The target was Protein ApaG from Robiginitomaculaceae.

Target sequence: MDKSENHGKSETKDGSAVPPIMPPMFEQRTGDVVVRVEPEYLAEQSSPSDGRFIWAYTVEIDNQSADDLRVTGRYWHIADSRGQVQEVRGQGVVGEKPVVKAGEQFRYTSGAPLSAPSGMMSGTYRVEPESGDAYDVEIPVFVLDSPFEGTMFN

Starting nanobody, numbered sequentially along the chain: QVKLEESGGGSVQAGGSLRLSCAASGHGIFPLNMGWFRQVPGKEREGVARILTITSQPWYADSVRDRFTISQDNAKNTVYLQMNSLKLEDTAIYYCTLYYMDENDDGEEKLVWGQGTQVTVSS

The two are predicted to dock like this:
Amino acid sequence: MDKSENHGKSETKDGSAVPPIMPPMFEQRTGDVVVRVEPEYLAEQSSPSDGRFIWAYTVEIDNQSADDLRVTGRYWHIADSRGQVQEVRGQGVVGEKPVVKAGEQFRYTSGAPLSAPSGMMSGTYRVEPESGDAYDVEIPVFVLDSPFEGTMFN
Amino acid sequence: QVKLEESGGGSVQAGGSLRLSCAASGHGIFPLNMGWFRQVPGKEREGVARILTITSQPWYADSVRDRFTISQDNAKNTVYLQMNSLKLEDTAIYYCTLYYMDENDDGEEKLVWGQGTQVTVSS
Repeated sequence: MDKSENHGKSETKDGSAVPPIMPPMFEQRTGDVVVRVEPEYLAEQSSPSDGRFIWAYTVEIDNQSADDLRVTGRYWHIADSRGQVQEVRGQGVVGEKPVVKAGEQFRYTSGAPLSAPSGMMSGTYRVEPESGDAYDVEIPVFVLDSPFEGTMFN
Repeated sequence: QVKLEESGGGSVQAGGSLRLSCAASGHGIFPLNMGWFRQVPGKEREGVARILTITSQPWYADSVRDRFTISQDNAKNTVYLQMNSLKLEDTAIYYCTLYYMDENDDGEEKLVWGQGTQVTVSS
């Protein structure tokens, strides 16, 4: 049941007779665009005793509209379990401004380093259609959980 | 201060191979992707290959797919570009890039360019 991600494909793994219910994927619709996010805590890259907690999050931008959309900007609101808030604004995603063709999807993975064992992220993407004005699409609110939630380290 | 140390360029005959490397150093950086752009004089820079440092997921420009391989050593914040079956049109200045989250600057995302490495392919 182990699966690895290939270019343009997604897979998951568990070796037991688990119910066929998929873990919830966070998603949010804005008009004809759906943004989906799947976070994953990275235990091997984290150091809880040093207060360093790392997640990967994979975003899918599903363009169900009739226009090709260029992703030109992003905004992130990040709150952690210690009450710290960050806001990040940037151009594009992961150093690019991809074009998501009408009826197609774009997927990328990025990281979220926190100094707390859990948090929340939300935000928007700015998209520019080939015709018409740029607009924002909502990123779902999603949770960054770890096995160390509520743990205090000295 | 973030620095990129590039190496591995030079001259090679068509059909030959070269391996570029780029090591990132600096305090408080969280790398998001690393890779190379290249520039032929008189033309705009174009992306060649990139790797998402978190997952090791590579990306390649169509013109180099199947000939170039990007890889990383996460312990050393170093990426490598293996360039096989080199063609005359691969002659360019290759710039290492690091896109990172600056943990000293409230997680602001920044892009750093290397000084560039000449690759020359001759017949």

None of these binders was made or assayed, and all structures and effects on binding are computational predictions.

The first design, p.Leu32Ser + p.Arg50Asn, altered CDR1 and CDR2 of the starting nanobody, which had no reliable pose from which to assign contacts. Predicted affinity fell. The variant could not be placed reliably either, leaving no structural explanation.

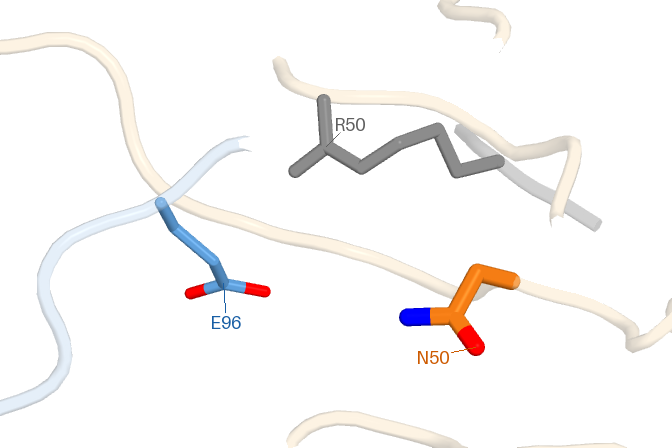
The p.Arg50Asn mutation near target Glu96, with the old side chain gray, the new one orange and the target blue. Only one of the repeated predictions is pictured each time, with dashes for its possible hydrogen bonds; only those that persist from model to model count as bonds in the text.

In p.Tyr99Asp + p.Glu103Trp, CDR3 exchanged an aromatic residue for an acid and an acid for an aromatic, both at sites with no known partners. The pair was computed to be unfavorable, and the binding mode remained undefined.

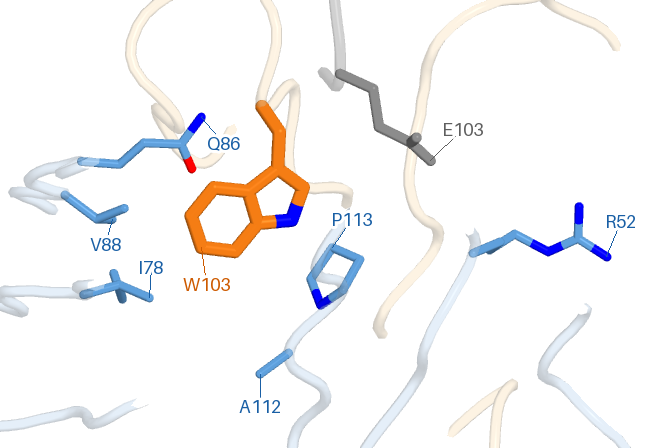
The p.Glu103Trp mutation with target Ile78, Gln86, Val88 and Pro113.

Design 3, p.Leu32Ser + p.Pro58Gln, put polar side chains at unplaced positions in CDR1 and CDR2. It was predicted to be deleterious and gave no dependable pose. Ser32 had now appeared in two unfavorable designs, but never alone, so its share was unknown.

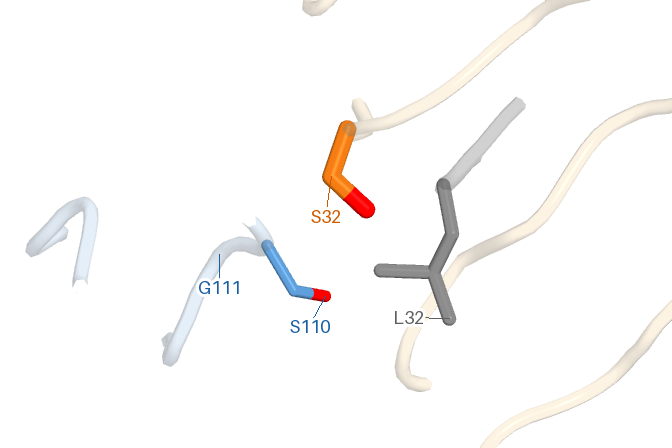
The p.Leu32Ser mutation beside target Ser110 and Gly111.

The combination p.Glu103Tyr + p.Gly107Val removed a charge and added bulk in CDR3, whose contacts were still undetermined. Predicted affinity was lower than for the starting nanobody, and no credible interface emerged to show why.

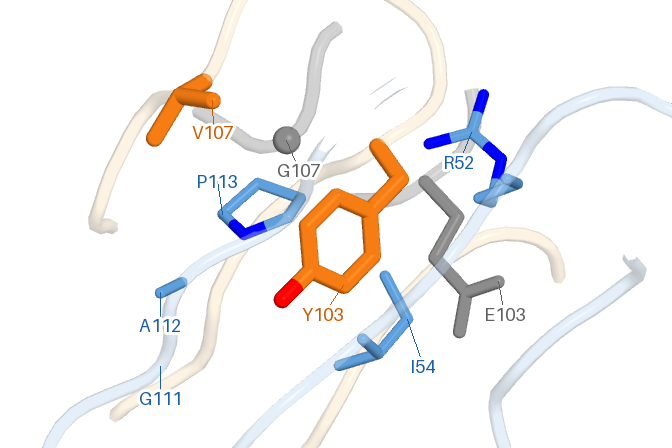
The p.Glu103Tyr + p.Gly107Val mutations with target Arg52, Ile54 and Pro113.

With p.Phe30Met + p.Tyr99Thr, CDR1 and CDR3 each lost an aromatic ring of unknown role. This was predicted to destabilize the complex. The pose stayed uncertain, and the starting nanobody remained the baseline.

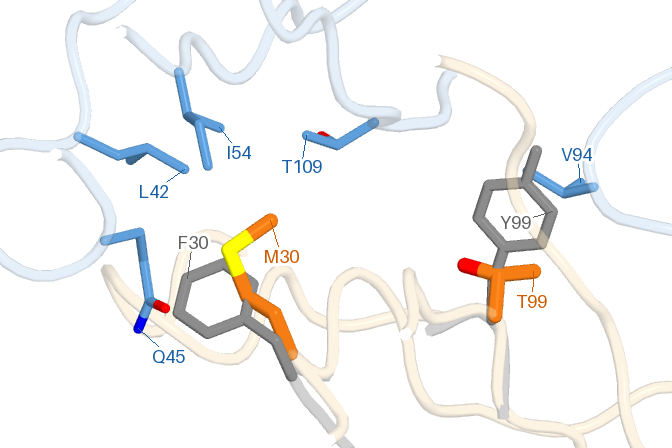
The p.Phe30Met + p.Tyr99Thr mutations with target Leu42, Ile54, Val94 and Thr109.

Design 6, p.Gly107Leu, gave a side chain to a CDR3 glycine with no assignable contacts. Predicted affinity rose, and this became the baseline. The nanobody now adopted a defined pose, with Leu107 against target Gln86, Val88 and Pro113. Leucine probably anchored the loop by covering this largely nonpolar patch, which glycine could not do. The earlier valine at this position had been shorter and paired with another mutation, so it offered no clean comparison.

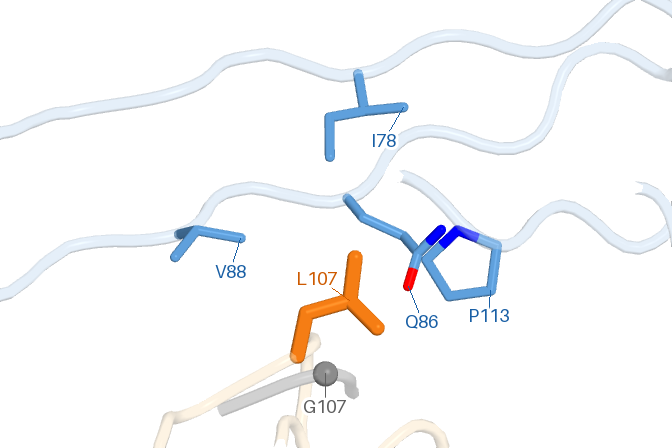
The p.Gly107Leu mutation among target Ile78, Gln86, Val88 and Pro113.

Next, p.Leu107His + p.Glu109Phe replaced that leucine together with CDR3 Glu109, which lay against target Arg74 and formed a salt bridge with it. Predicted affinity fell sharply. The defined pose disappeared, plausibly because a hydrophobic contact and a charge pair had been disturbed together, although their effects could not be separated here.

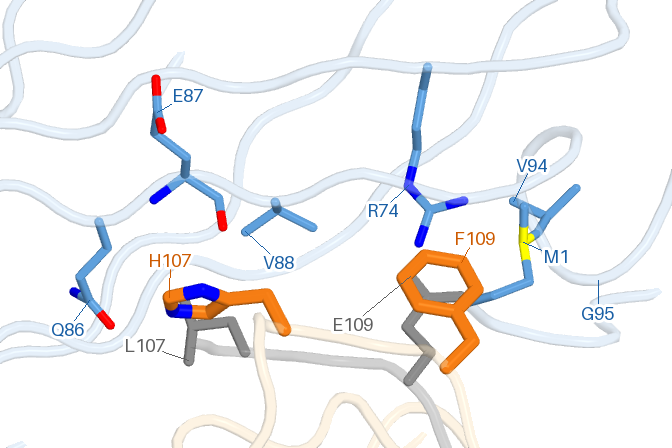
The p.Leu107His + p.Glu109Phe mutations with target Arg74, Gln86 and Val88.

The mutation p.Tyr99Gly removed a CDR3 side chain that only grazed target Gly95. It was computed to be strongly unfavorable, and the nanobody could no longer be placed with confidence. So slight a contact did not explain the result. The ring may have supported the shape of CDR3, or glycine may have made the loop too flexible.

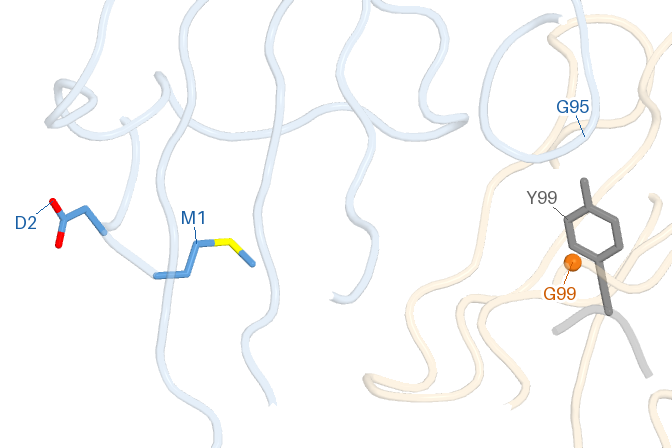
The p.Tyr99Gly mutation near target Gly95.

Design 9 carried p.Glu109Phe alone, replacing the acidic partner of target Arg74 while retaining Leu107. The change was predicted to destabilize the complex severely. Again no reliable pose remained, suggesting that an aromatic ring could not stand in for a carboxylate opposite this arginine. Because this mutation sufficed to lose the pose, the effect of His107 in design 7 remained open.

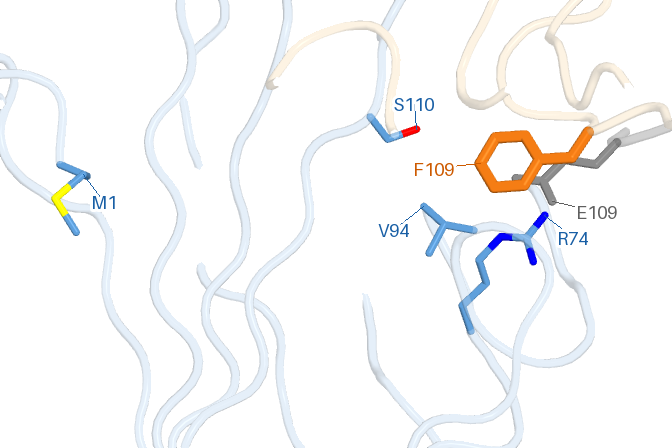
The p.Glu109Phe mutation with target Arg74, Val94 and Ser110.

The pair p.Phe30Leu + p.Ile54Leu made two hydrophobic exchanges. Phe30 in CDR1 had rested on target Ile54, Gly111 and Pro113, while the binder's own Ile54, in CDR2, had met target Leu42, Ala56 and Ser110. The design was predicted to be beneficial and was adopted as the baseline. Both leucines kept their predecessors' partners in a shifted pose. A closer fit to the same nonpolar surface was a possible reason, but neither mutation could be credited individually.

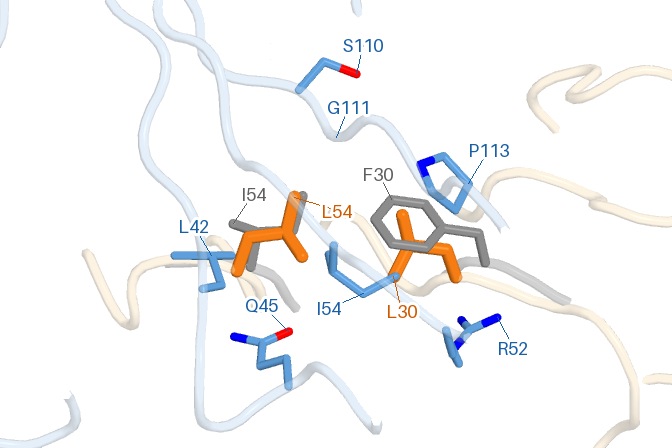
The p.Phe30Leu + p.Ile54Leu mutations with target Leu42, Ile54, Ser110, Gly111 and Pro113.

In design 11, p.Leu54Ala shortened the CDR2 side chain lying on target Leu42, Ala56 and Ser110. This was predicted to be neutral, and the baseline kept leucine. Ala54 made only marginal contact with target Glu40, Leu42 and Ala56, and the nanobody took a different pose. A large side chain thus seemed dispensable here, though the rearrangement may have compensated for its loss.

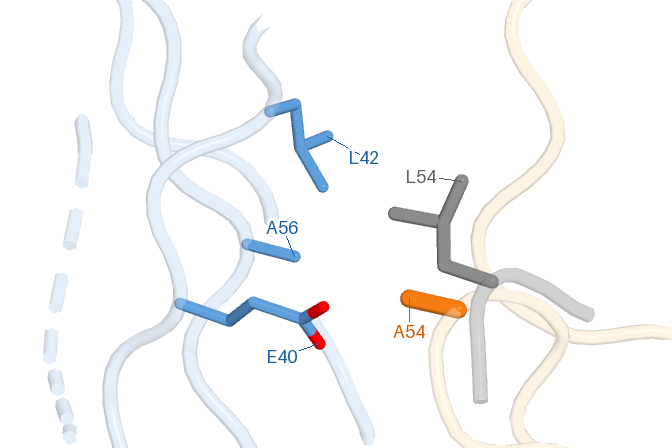
The p.Leu54Ala mutation with target Glu40, Leu42 and Ala56.

Two CDR3 residues changed in p.Met101Tyr + p.Asp106Leu: Met101 had packed against target Pro113, and Asp106 had brushed target Val88. Predicted affinity was much lower. Tyr101 contacted target Gly111 and Pro113, and Leu106 contacted target Gln86 and Pro113. As the pose shifted, binder Asn33 gained a hydrogen bond to the backbone of target Val94, Arg50 a salt bridge to target Glu96, and Leu107 a contact with target Ile78. Binder Tyr99 and Glu103 lost their packing on target Val94 and Pro113, respectively. Crowding around the proline was conceivable, but the contacts did not account for so large a decline.

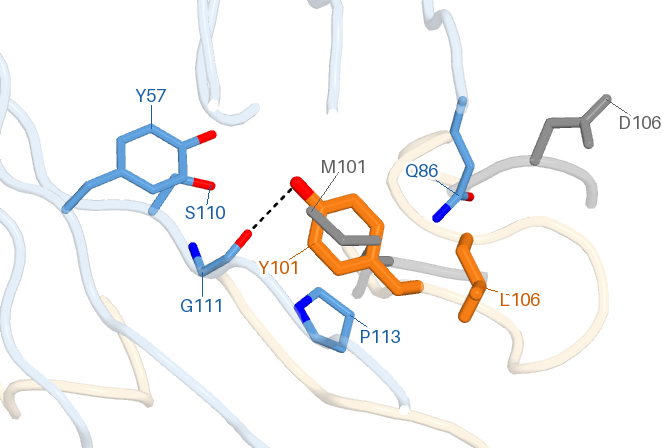
The p.Met101Tyr + p.Asp106Leu mutations with target Gln86, Gly111 and Pro113.

The combination p.Leu107Gly + p.Glu109Val removed the leucine lying on target Gln86, Val88 and Pro113, along with the glutamate paired with target Arg74. It was predicted to be highly deleterious. No dependable pose survived, consistent with the earlier single mutations at these positions, which had pointed to both residues as anchors.

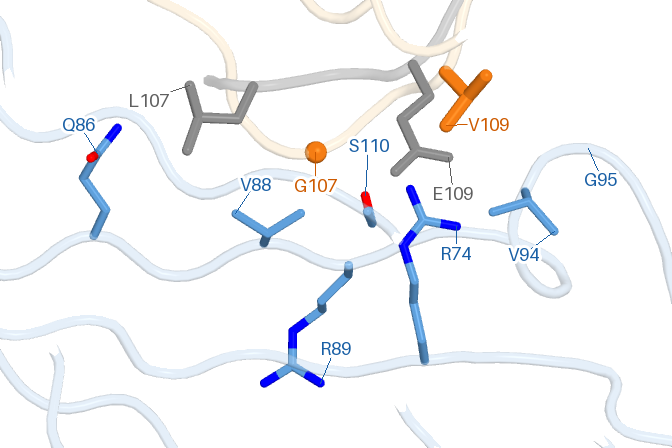
The p.Leu107Gly + p.Glu109Val mutations with target Arg74, Gln86 and Val88.

Design 14, p.Leu52Phe + p.Thr55Lys, altered CDR2, where Leu52 had no persistent target contact and Thr55 only skimmed target Thr109. Predicted affinity rose markedly, making this the new baseline. Phe52 lay across target Ala56, Thr109, Ser110 and Gly111, whose small side chains probably left room for a flat ring. Lys55 packed along target Glu40 and Leu42 and formed a salt bridge with Glu40, a setting suited to its hydrocarbon stem and charged tip. The contributions of the two mutations were not separated.

The pose also shifted. Binder Asn33 gained a hydrogen bond to the backbone of target Thr109, and framework Phe37 settled against target Gly95 and Glu96. Binder Leu30 left target Gly111, Leu54 left target Ser110, and Tyr99 lost a hydrogen bond to the backbone of target Gly95.

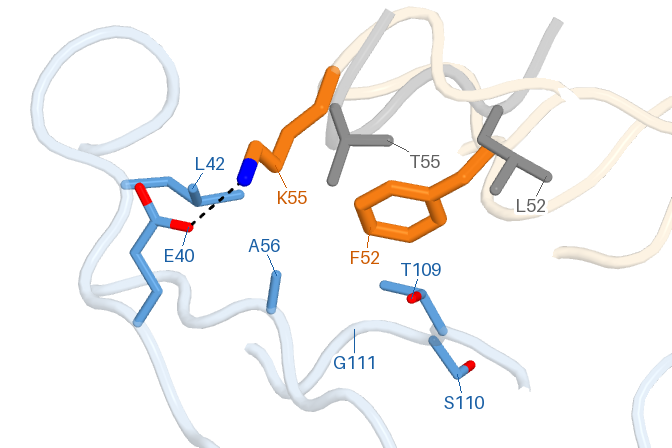
The p.Leu52Phe + p.Thr55Lys mutations with target Glu40, Leu42, Ala56, Thr109, Ser110 and Gly111.

In p.Leu30Gln + p.Leu54Gln, polar amides replaced Leu30, which contacted target Ile54 and Pro113, and Leu54, which now contacted target Leu42 and Gln45. The pair was computed to be very unfavorable. Gln30 touched target Gln45 instead, Gln54 retained only Leu42, and binder Phe37 and Arg50 lost their packing on target Gly95 and Val94, respectively. Poorer coverage of nonpolar surface was a likely cause. The earlier tolerance of alanine at position 54 hinted that position 30 mattered more, although that comparison involved another baseline.

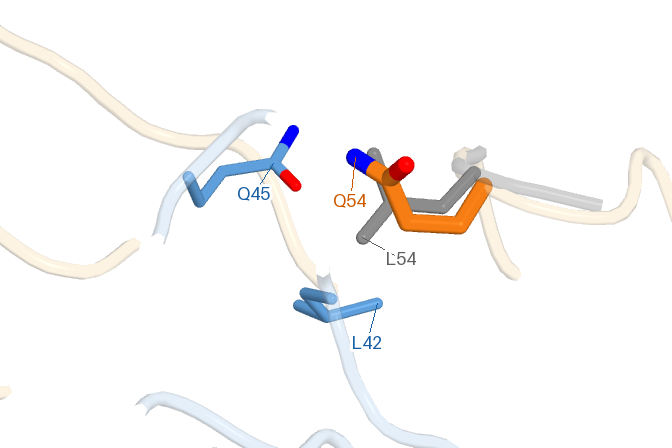
The p.Leu54Gln mutation with target Leu42 and Gln45.

Design 16, p.Leu30Tyr + p.Leu54Lys, replaced the same leucines, with the same partners, by an aromatic and a basic residue. Predicted affinity was lower than the baseline's. Tyr30 moved to target Leu42 and Gln45, while Lys54 scarcely reached target Glu40. In the shifted pose, binder Leu32 and Asn33 gained packing around target Thr109, but Phe52 left target Ala56, and the Phe37 and Arg50 packing was again lost. The new contacts apparently did not make up for those surrendered.

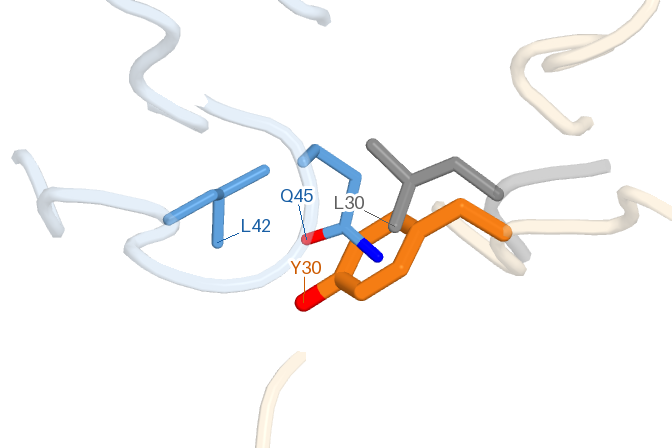
The p.Leu30Tyr mutation with target Leu42 and Gln45.

The pair p.Leu30Trp + p.Phe52Thr enlarged the residue on target Ile54 and Pro113 and shrank the one spanning target Ala56 and Thr109 to Gly111. It was predicted to destabilize the complex. Trp30 contacted target Gln45 and Ile54 but not Pro113, and Thr52 met target Tyr108 and Thr109. The pose shifted, bringing binder Leu32 onto target Thr109 and Ser110 and moving Arg50 from target Val94 to Phe106, while Phe37 left target Gly95 and Leu54 left target Gln45. Either excess bulk at position 30 or loss of the ring at position 52 could have been responsible.

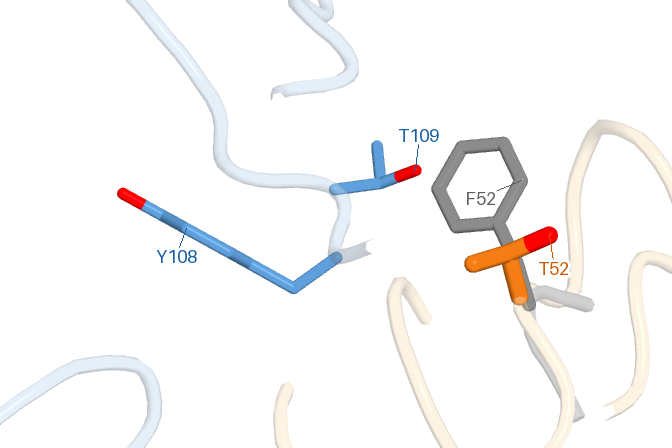
The p.Phe52Thr mutation with target Tyr108 and Thr109.

The best design overall was design 14, carrying p.Phe30Leu + p.Leu52Phe + p.Ile54Leu + p.Thr55Lys + p.Gly107Leu. It had a confidently modelled interface and a far higher predicted affinity than the starting nanobody.

Its sequence was: QVKLEESGGGSVQAGGSLRLSCAASGHGILPLNMGWFRQVPGKEREGVARIFTLKSQPWYADSVRDRFTISQDNAKNTVYLQMNSLKLEDTAIYYCTLYYMDENDDLEEKLVWGQGTQVTVSS

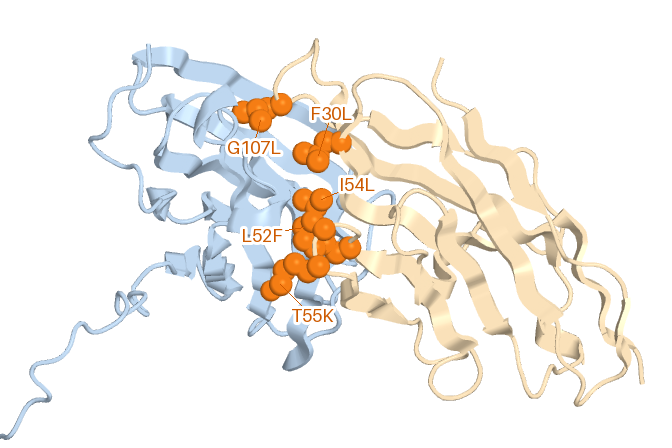
The complete complex, with the target pale blue, the binder pale orange and side chains differing from the start as orange spheres.

The predictions favored nonpolar packing supported by complementary charges. The clearest evidence came from CDR3: leucine at binder position 107 against target Ile78, Gln86 and Pro113, glutamate at 109 opposite target Arg74, and tyrosine at 99, which ultimately hydrogen-bonded to that arginine and packed on target Val94. In CDR2, they jointly favored an aromatic ring at 52 over target Ala56 and Thr109 to Gly111, and lysine at 55 beside target Glu40. Leucine suited position 30, on target Ile54 and Pro113, while position 54 accepted leucine or, in an earlier baseline, alanine. Binder Asn33, Phe37, Arg50 and Met101 also contributed modelled contacts, including a salt bridge from Arg50 to target Glu96.

The predictions argued against glycine at binder position 99 or 107 and against replacing the acid at 109 with a hydrophobic residue. On the weaker evidence of paired mutations, they also disfavored polar replacements at 30 and 54, tyrosine or tryptophan at 30, and added bulk at 101 and 106, even where these created new contacts.